# Redesigning a minibinder for an anti-sigma B factor antagonist

The target was the anti-sigma B factor antagonist from Pseudomonadota.

Target sequence: MSTSPLRIEGELTIYRAAELKDTLLAAVAANDTLEIDLSAVEEFDTAGVQLLMLAKRAATATGHTLRLTGHSAPVLDVFELLDLSQHFGDPIVLPA

Starting binder: EREFSRELKKAFKELFEEPEEEIFRLLREAARRAKSPRTRRKFRKFIRRTKEDYEDLLKWWDEEIGKDSPQYDSIIEFLEVLEELEEEIERAQ

The two are predicted to dock like this:
């Protein structure tokens, strides 16, 4: 399987929600396993959480796999606050 | 300034309505777990950021679509929940 991660850069927020919804759903449909690289995410609000949850639901509904990687500091803070790691199931690598 | 897309109108159900109960549950549980001053500050920062973005959305929605849409009321209701949670964290201090 020859895939590159989908990298989200900058804002993962309501401002980009329509664009990112289309991008994420298309990528989930096109890949048996979609890896999303969150390392360049600088801003993250509740719509960002909802976008990732939408992508997860879409992957599950089609028998595909969603993997989140590289969680940036803003993303890690929200994942910790909302306890999202159990929701998505991805391992989070902590800095040394 | 950043721009919103009219495509949000088409996406509203999937983005806001369908996950709404789960996101509210996650937010309420986070407020309940926020015991330390550090955790409460992080929670307030996240809530305030979301409020700012959705207040911008509400203004844009009024200008581009109008106040007489049910989605406008849904955005207001979400903002009211965020304000309630912010006040709850302030009182817990």
């Amino acid at each position: 399987m020859s895939t590159s991660p989908l990298r989200i850069e900058g804002e993962l927020t309501i401002y980009r929600a329509a664009e990112l919804k289309d991008t994420l759903l298309a990528a989930v449909a096109a890949n048996d396993t979609l890896e999303i690289d969150l390392s360049a995410v600088e801003e993250f609000d509740t719509a960002g959480v909802q976008l990732l949850m939408l992508a997860k639901r879409a992957a599950t509904a089609t028998g595909h796999t969603l993997r989140l990687t590289g969680h940036s500091a803003p993303v890690l803070d929200v994942f910790e606050l909302l306890d999202l790691s159990q929701h998505f199931g991805d391992p989070i690598v902590l800095p040394a | 300034e950043r721009e919103f897309s009219r495509e949000l109108k088409k996406a509203f159900k999937e983005l806001f309505e369908e996950p709404e109960e789960e996101i509210f549950r996650l937010l309420r549980e986070a407020a309940r777990r926020a015991k330390s001053p550090r955790t409460r500050r992080k929670f307030r920062k996240f809530i305030r950021r979301t409020k700012e973005d959705y207040e911008d959305l509400l203004k844009w929605w009024d200008e581009e679509i109008g106040k007489d849409s049910p989605q406008y009321d849904s955005i207001i209701e979400f903002l009211e929940v965020l304000e309630e949670l912010e006040e709850e964290i302030e009182r817990a201090q």

All structures and binding effects here are computed predictions that experiments would have to confirm.

## Round 1: F4L

The binder's F4, in a loop, rested against the target's I14 and Y15. With F4L, the design was predicted to bind far more loosely than the starting binder, which remained the incumbent. Leucine only grazed Y15, suggesting that this patch needs the reach and flat face of an aromatic ring.

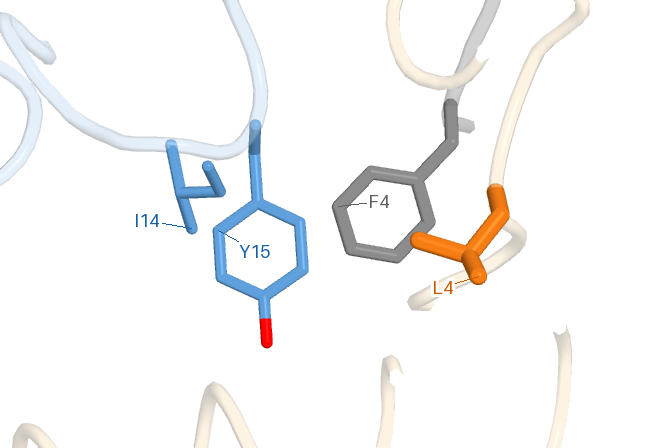
F4L beside target I14 and Y15, with the old side chain gray, the new one orange and target residues blue. Throughout, dashed lines are the polar contacts of just the one model drawn; the text counts only contacts that most of the models share.

## Round 2: P19Y

P19, in the binder's first helix, touched target Q50. With P19Y, predicted affinity rose, and this design became the incumbent. Tyrosine kept Q50 and reached target M53, L54 and R57. Its ring probably covered surface that proline left exposed, and removing proline may also have steadied the helix.

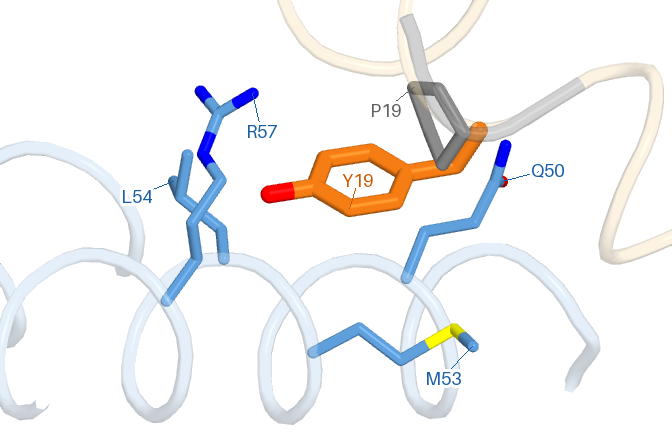
P19Y with target Q50, M53, L54 and R57.

## Round 3: D53Y

D53, in the binder's second helix, lay against target I14 and Y15, near the similarly negative D45. The computed effect of D53Y was about neutral, so the incumbent stayed. Tyrosine met target T13, Y15 and D45 and hydrogen-bonded to E43. Binder R49 lost its salt bridge to target E11, however, so gains and losses may have cancelled.

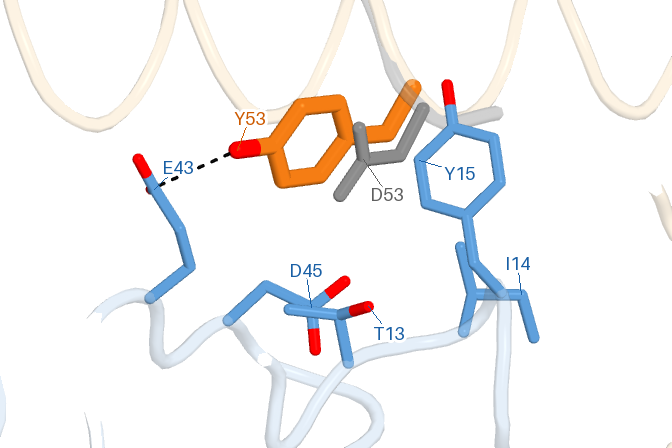
D53Y with target T13, I14, Y15, E43 and D45.

## Round 4: E7A and L27Q

In the binder's first helix, E7 skimmed target A18 and L27 leaned on target T46. Together, E7A and L27Q gave a looser predicted binder and were dropped. Glutamine hydrogen-bonded to T46, while binder Y19 lost contact with target Q50. A polar bond may have been poor compensation for leucine's packing, though neither swap was tested alone.

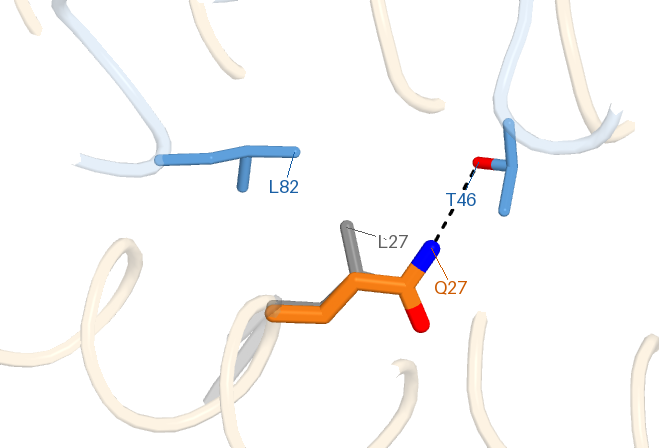
L27Q with target T46 and L82.

## Round 5: Y54L

Binder Y54, in the second helix, touched target I14. After Y54L, modelled affinity stayed about the same, and the incumbent held. Leucine made no lasting contact with the target, suggesting that the ring's contact had contributed little.

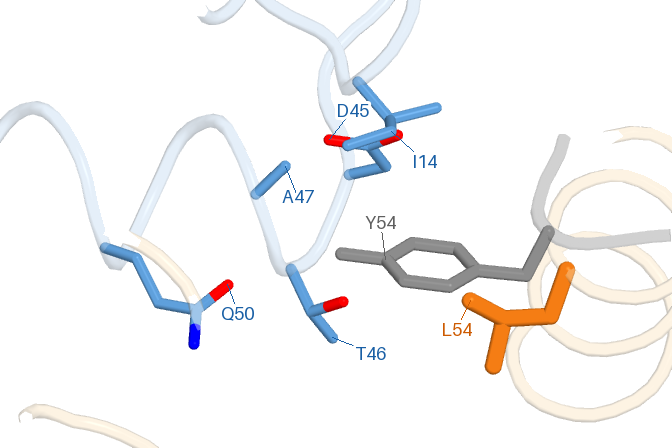
Y54L with target I14, D45, T46, A47 and Q50.

## Round 6: L15V and D53R

Binder L15, in the first helix, touched target Q50, L51 and L54, while binder D53 still sat by target I14, Y15 and D45. The predicted effect of L15V with D53R was positive, and both were carried forward.

Valine settled against target A17 and K21. Arginine formed salt bridges with target E11, E43 and D45 and lay along T13, I14 and Y15. A positive charge plausibly suits that acidic patch, but the gain belonged to the pair.

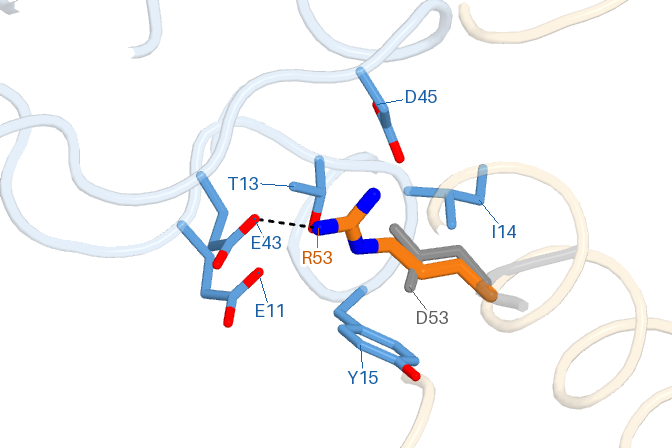
D53R with target E11, T13, I14, Y15, E43 and D45.

## Round 7: L8I, F16I, I23M and R44L

In the binder's first helix, L8 touched target A18, F16 made a backbone hydrogen bond to target Q50, and I23 met target T46, V49 and Q50. Binder R44, in the second helix, had no regular partner on the target. Combining L8I, F16I, I23M and R44L produced a tighter predicted binder, the new incumbent.

I16 kept the backbone bond and added contact with target I14 and A47. M23 retained the same neighbors, I8 only brushed the target, and L44 stayed clear. Extra hydrophobic packing at position 16 may have helped, but no swap was isolated.

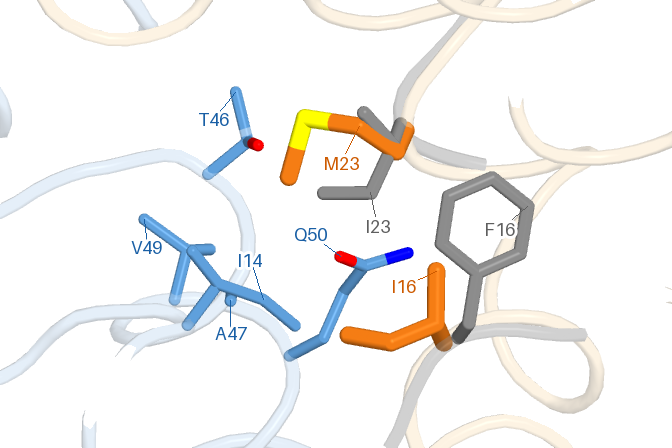
I23M and F16I with target I14, T46, A47, V49 and Q50.

## Round 8: A11Y, E14D, M23F and F78M

Binder A11 touched target A18 and K21, and binder E14 formed a salt bridge with that lysine. Binder M23 met target T46, V49 and Q50, and F78, in the third helix, also met T46. With A11Y, E14D, M23F and F78M, expected affinity fell, and the set was dropped.

D14 kept the bridge and F23 its neighbors, but M78 made only glancing contact. Y11 reached target I14, A17 and L51, while binder I16 lost target I14 and A47. The bulky tyrosine may have displaced it.

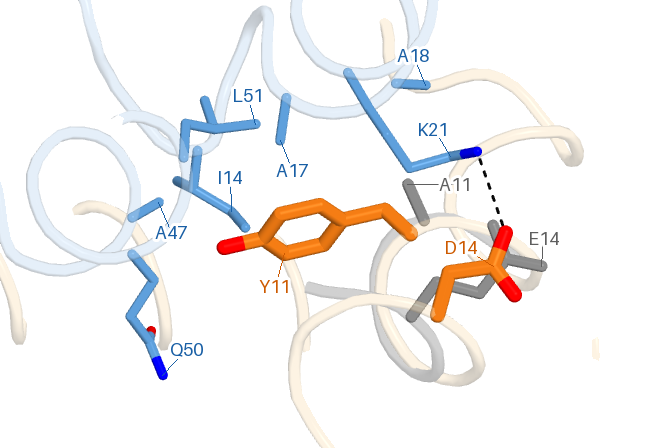
A11Y and E14D with target I14, A17, A18, K21, A47, Q50 and L51.

## Round 9: F4Y, I8F, Y19Q and Y54I

Binder F4 and Y54 both touched target I14, with F4 also on Y15 and binder I8 in faint contact nearby. Binder Y19 spanned target Q50, M53, L54 and R57. The computed effect of F4Y, I8F, Y19Q and Y54I was negative, so none was kept.

Y4 held the same partners, F8 met target I14 and A17, and I54 lost touch. Q19 still hydrogen-bonded to target R57 but no longer lay against it. Losing that ring could have mattered, though the other swaps cloud the picture.

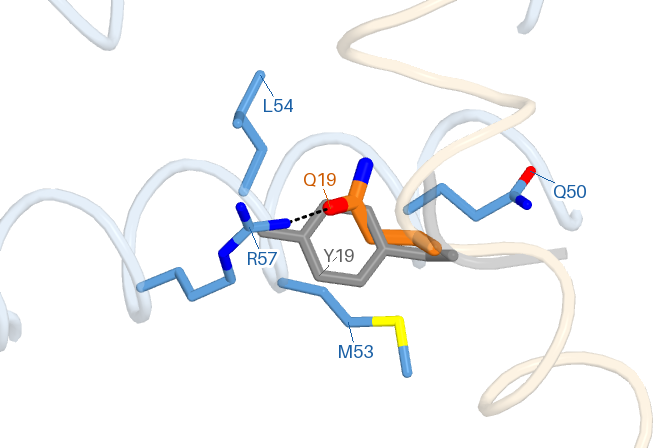
Y19Q with target Q50, M53, L54 and R57.

## Round 10: E18P and Y19F

Binder E18 formed a salt bridge with target R57, to which binder Y19 also hydrogen-bonded. The design with E18P and Y19F was predicted to bind about as tightly as the incumbent, which stayed. Both bonds disappeared, yet F19 still covered target Q50, M53, L54 and R57. The ring therefore seemed more important than its hydroxyl.

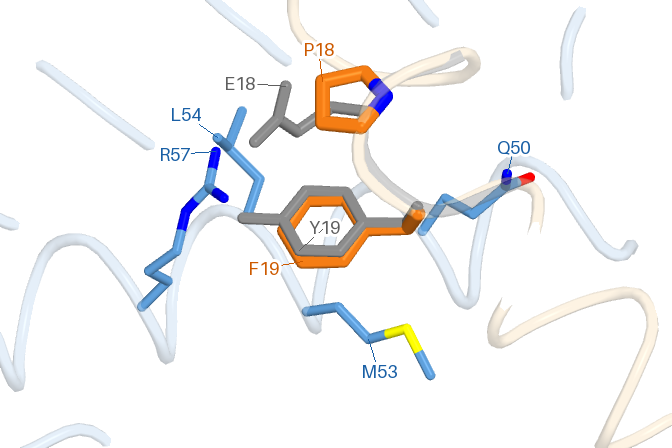
Y19F and E18P with target Q50, M53, L54 and R57.

## Round 11: K10R, R33Q, K42M and F78W

Binder K10 sat near the similarly positive target K21, and binder R33 hydrogen-bonded to the backbone of target L81. Binder K42 paired with target D77 and E80, and binder F78 touched target T46. After K10R, R33Q, K42M and F78W, predicted affinity hardly moved, and the incumbent remained.

R10 kept the charge mismatch, Q33 let go, and M42 touched D77 without salt bridges. W78 added target Q50, and binder R38 paired with target E80, perhaps offsetting the losses.

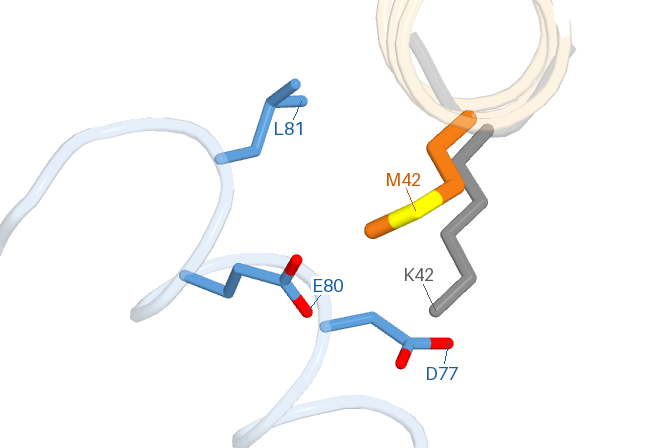
K42M with target D77, E80 and L81.

## Round 12: E20K

E20, in the binder's first helix, only skimmed target Q50. The modelled effect of E20K was roughly neutral, and it was not adopted. Lysine made equally faint contact, so this position was probably too peripheral for its charge to matter.

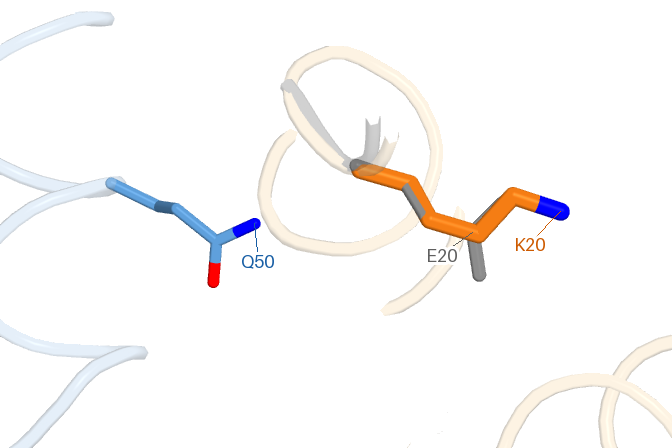
E20K with target Q50.

## Round 13: R53E

Binder R53 formed salt bridges with target E11, E43 and D45. With R53E, the design was predicted to bind about as tightly as the incumbent, which kept its place.

Glutamate lost those bridges and put a negative charge beside D45, while still touching target I14 and Y15. A new bridge from binder R2 to target E11 may have compensated, but the contacts do not fully explain the tie. It cautions against crediting round 6 to arginine's charge alone.

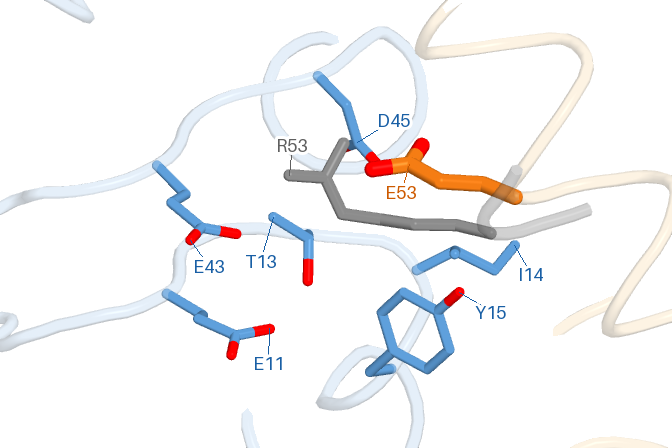
R53E with target E11, T13, I14, Y15, E43 and D45.

## Round 14: Y54H

Binder Y54 still leaned on target I14. With Y54H, expected affinity stayed roughly level, and tyrosine was retained. Histidine preserved the I14 contact. Since leucine had lost it without evident cost, this position appeared tolerant.

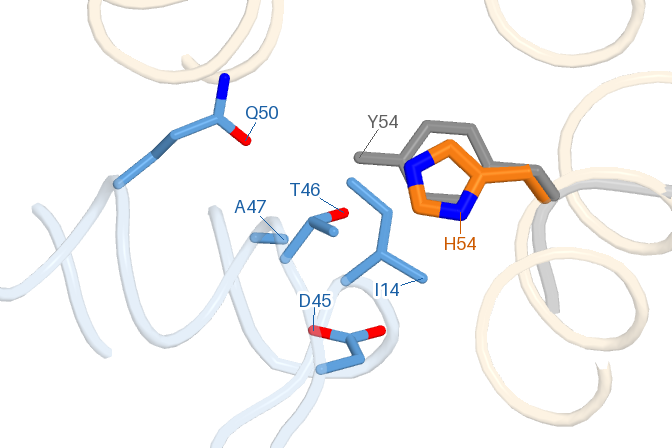
Y54H with target I14, D45, T46, A47 and Q50.

## Round 15: E7G and T50N

Binder E7 grazed target A18, and T50, in the binder's second helix, touched target T46. The computed effect of E7G with T50N was about neutral, leaving the incumbent in place. G7 remained marginal, while N50 met target D45 and hydrogen-bonded to T46's backbone and side chain. Those bonds may have merely replaced bonds to water.

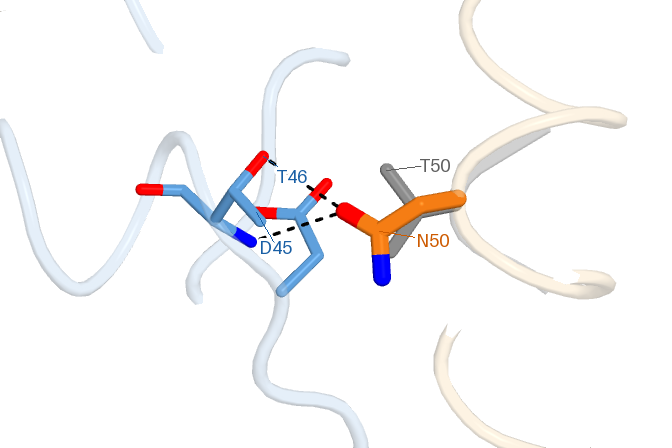
T50N with target D45 and T46.

## Round 16: I8P and F78W

Binder I8 brushed target I14, A17 and A18, and binder F78 rested on target T46. Together, I8P and F78W made a looser predicted binder and were dropped.

W78 again added target Q50, but P8 had no lasting contact and binder F4 lost target I14. Since F78W had appeared in a neutral set, the likelier cause was proline distorting the first helix and nearby loop.

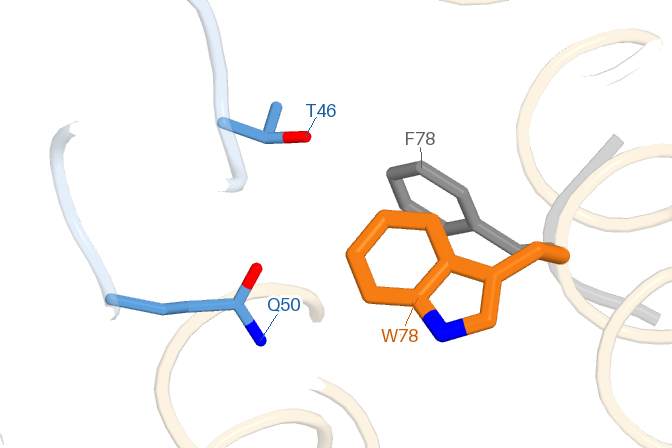
F78W with target T46 and Q50.

## What this target wants

The best design came from round 7. Carrying L8I, L15V, F16I, P19Y, I23M, R44L and D53R, it was predicted to bind far better than the start, with a confidently modelled interface.

Final binder: EREFSREIKKAFKEVIEEYEEEMFRLLREAARRAKSPRTRRKFLKFIRRTKERYEDLLKWWDEEIGKDSPQYDSIIEFLEVLEELEEEIERAQ

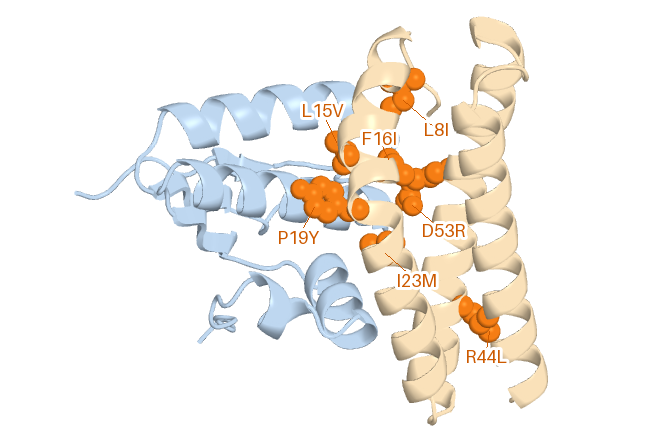
The final complex, with the target pale blue, the binder pale orange and side chains that differ from the start as orange spheres.

The predictions most clearly favor aromatic rings at binder position 4, against target I14 and Y15, and position 19, across target Q50, M53, L54 and R57. Grouped swaps lend weaker support to hydrophobic V15, I16, M23 and L27 and a small residue at binder position 11. Binder F46, never varied, also contacted target T46, V78, L81 and L82.

Binder R53 complements the target's acidic E11, E43 and D45, although glutamate there fared similarly, and binder positions 20 and 54 appear flexible in their requirements. The predictions argue against leucine at position 4 and, more tentatively, proline at 8, bulk at 11, and glutamine at 19 or 27. Overall, they favor well-fitted nonpolar contact over simply adding hydrogen bonds or salt bridges.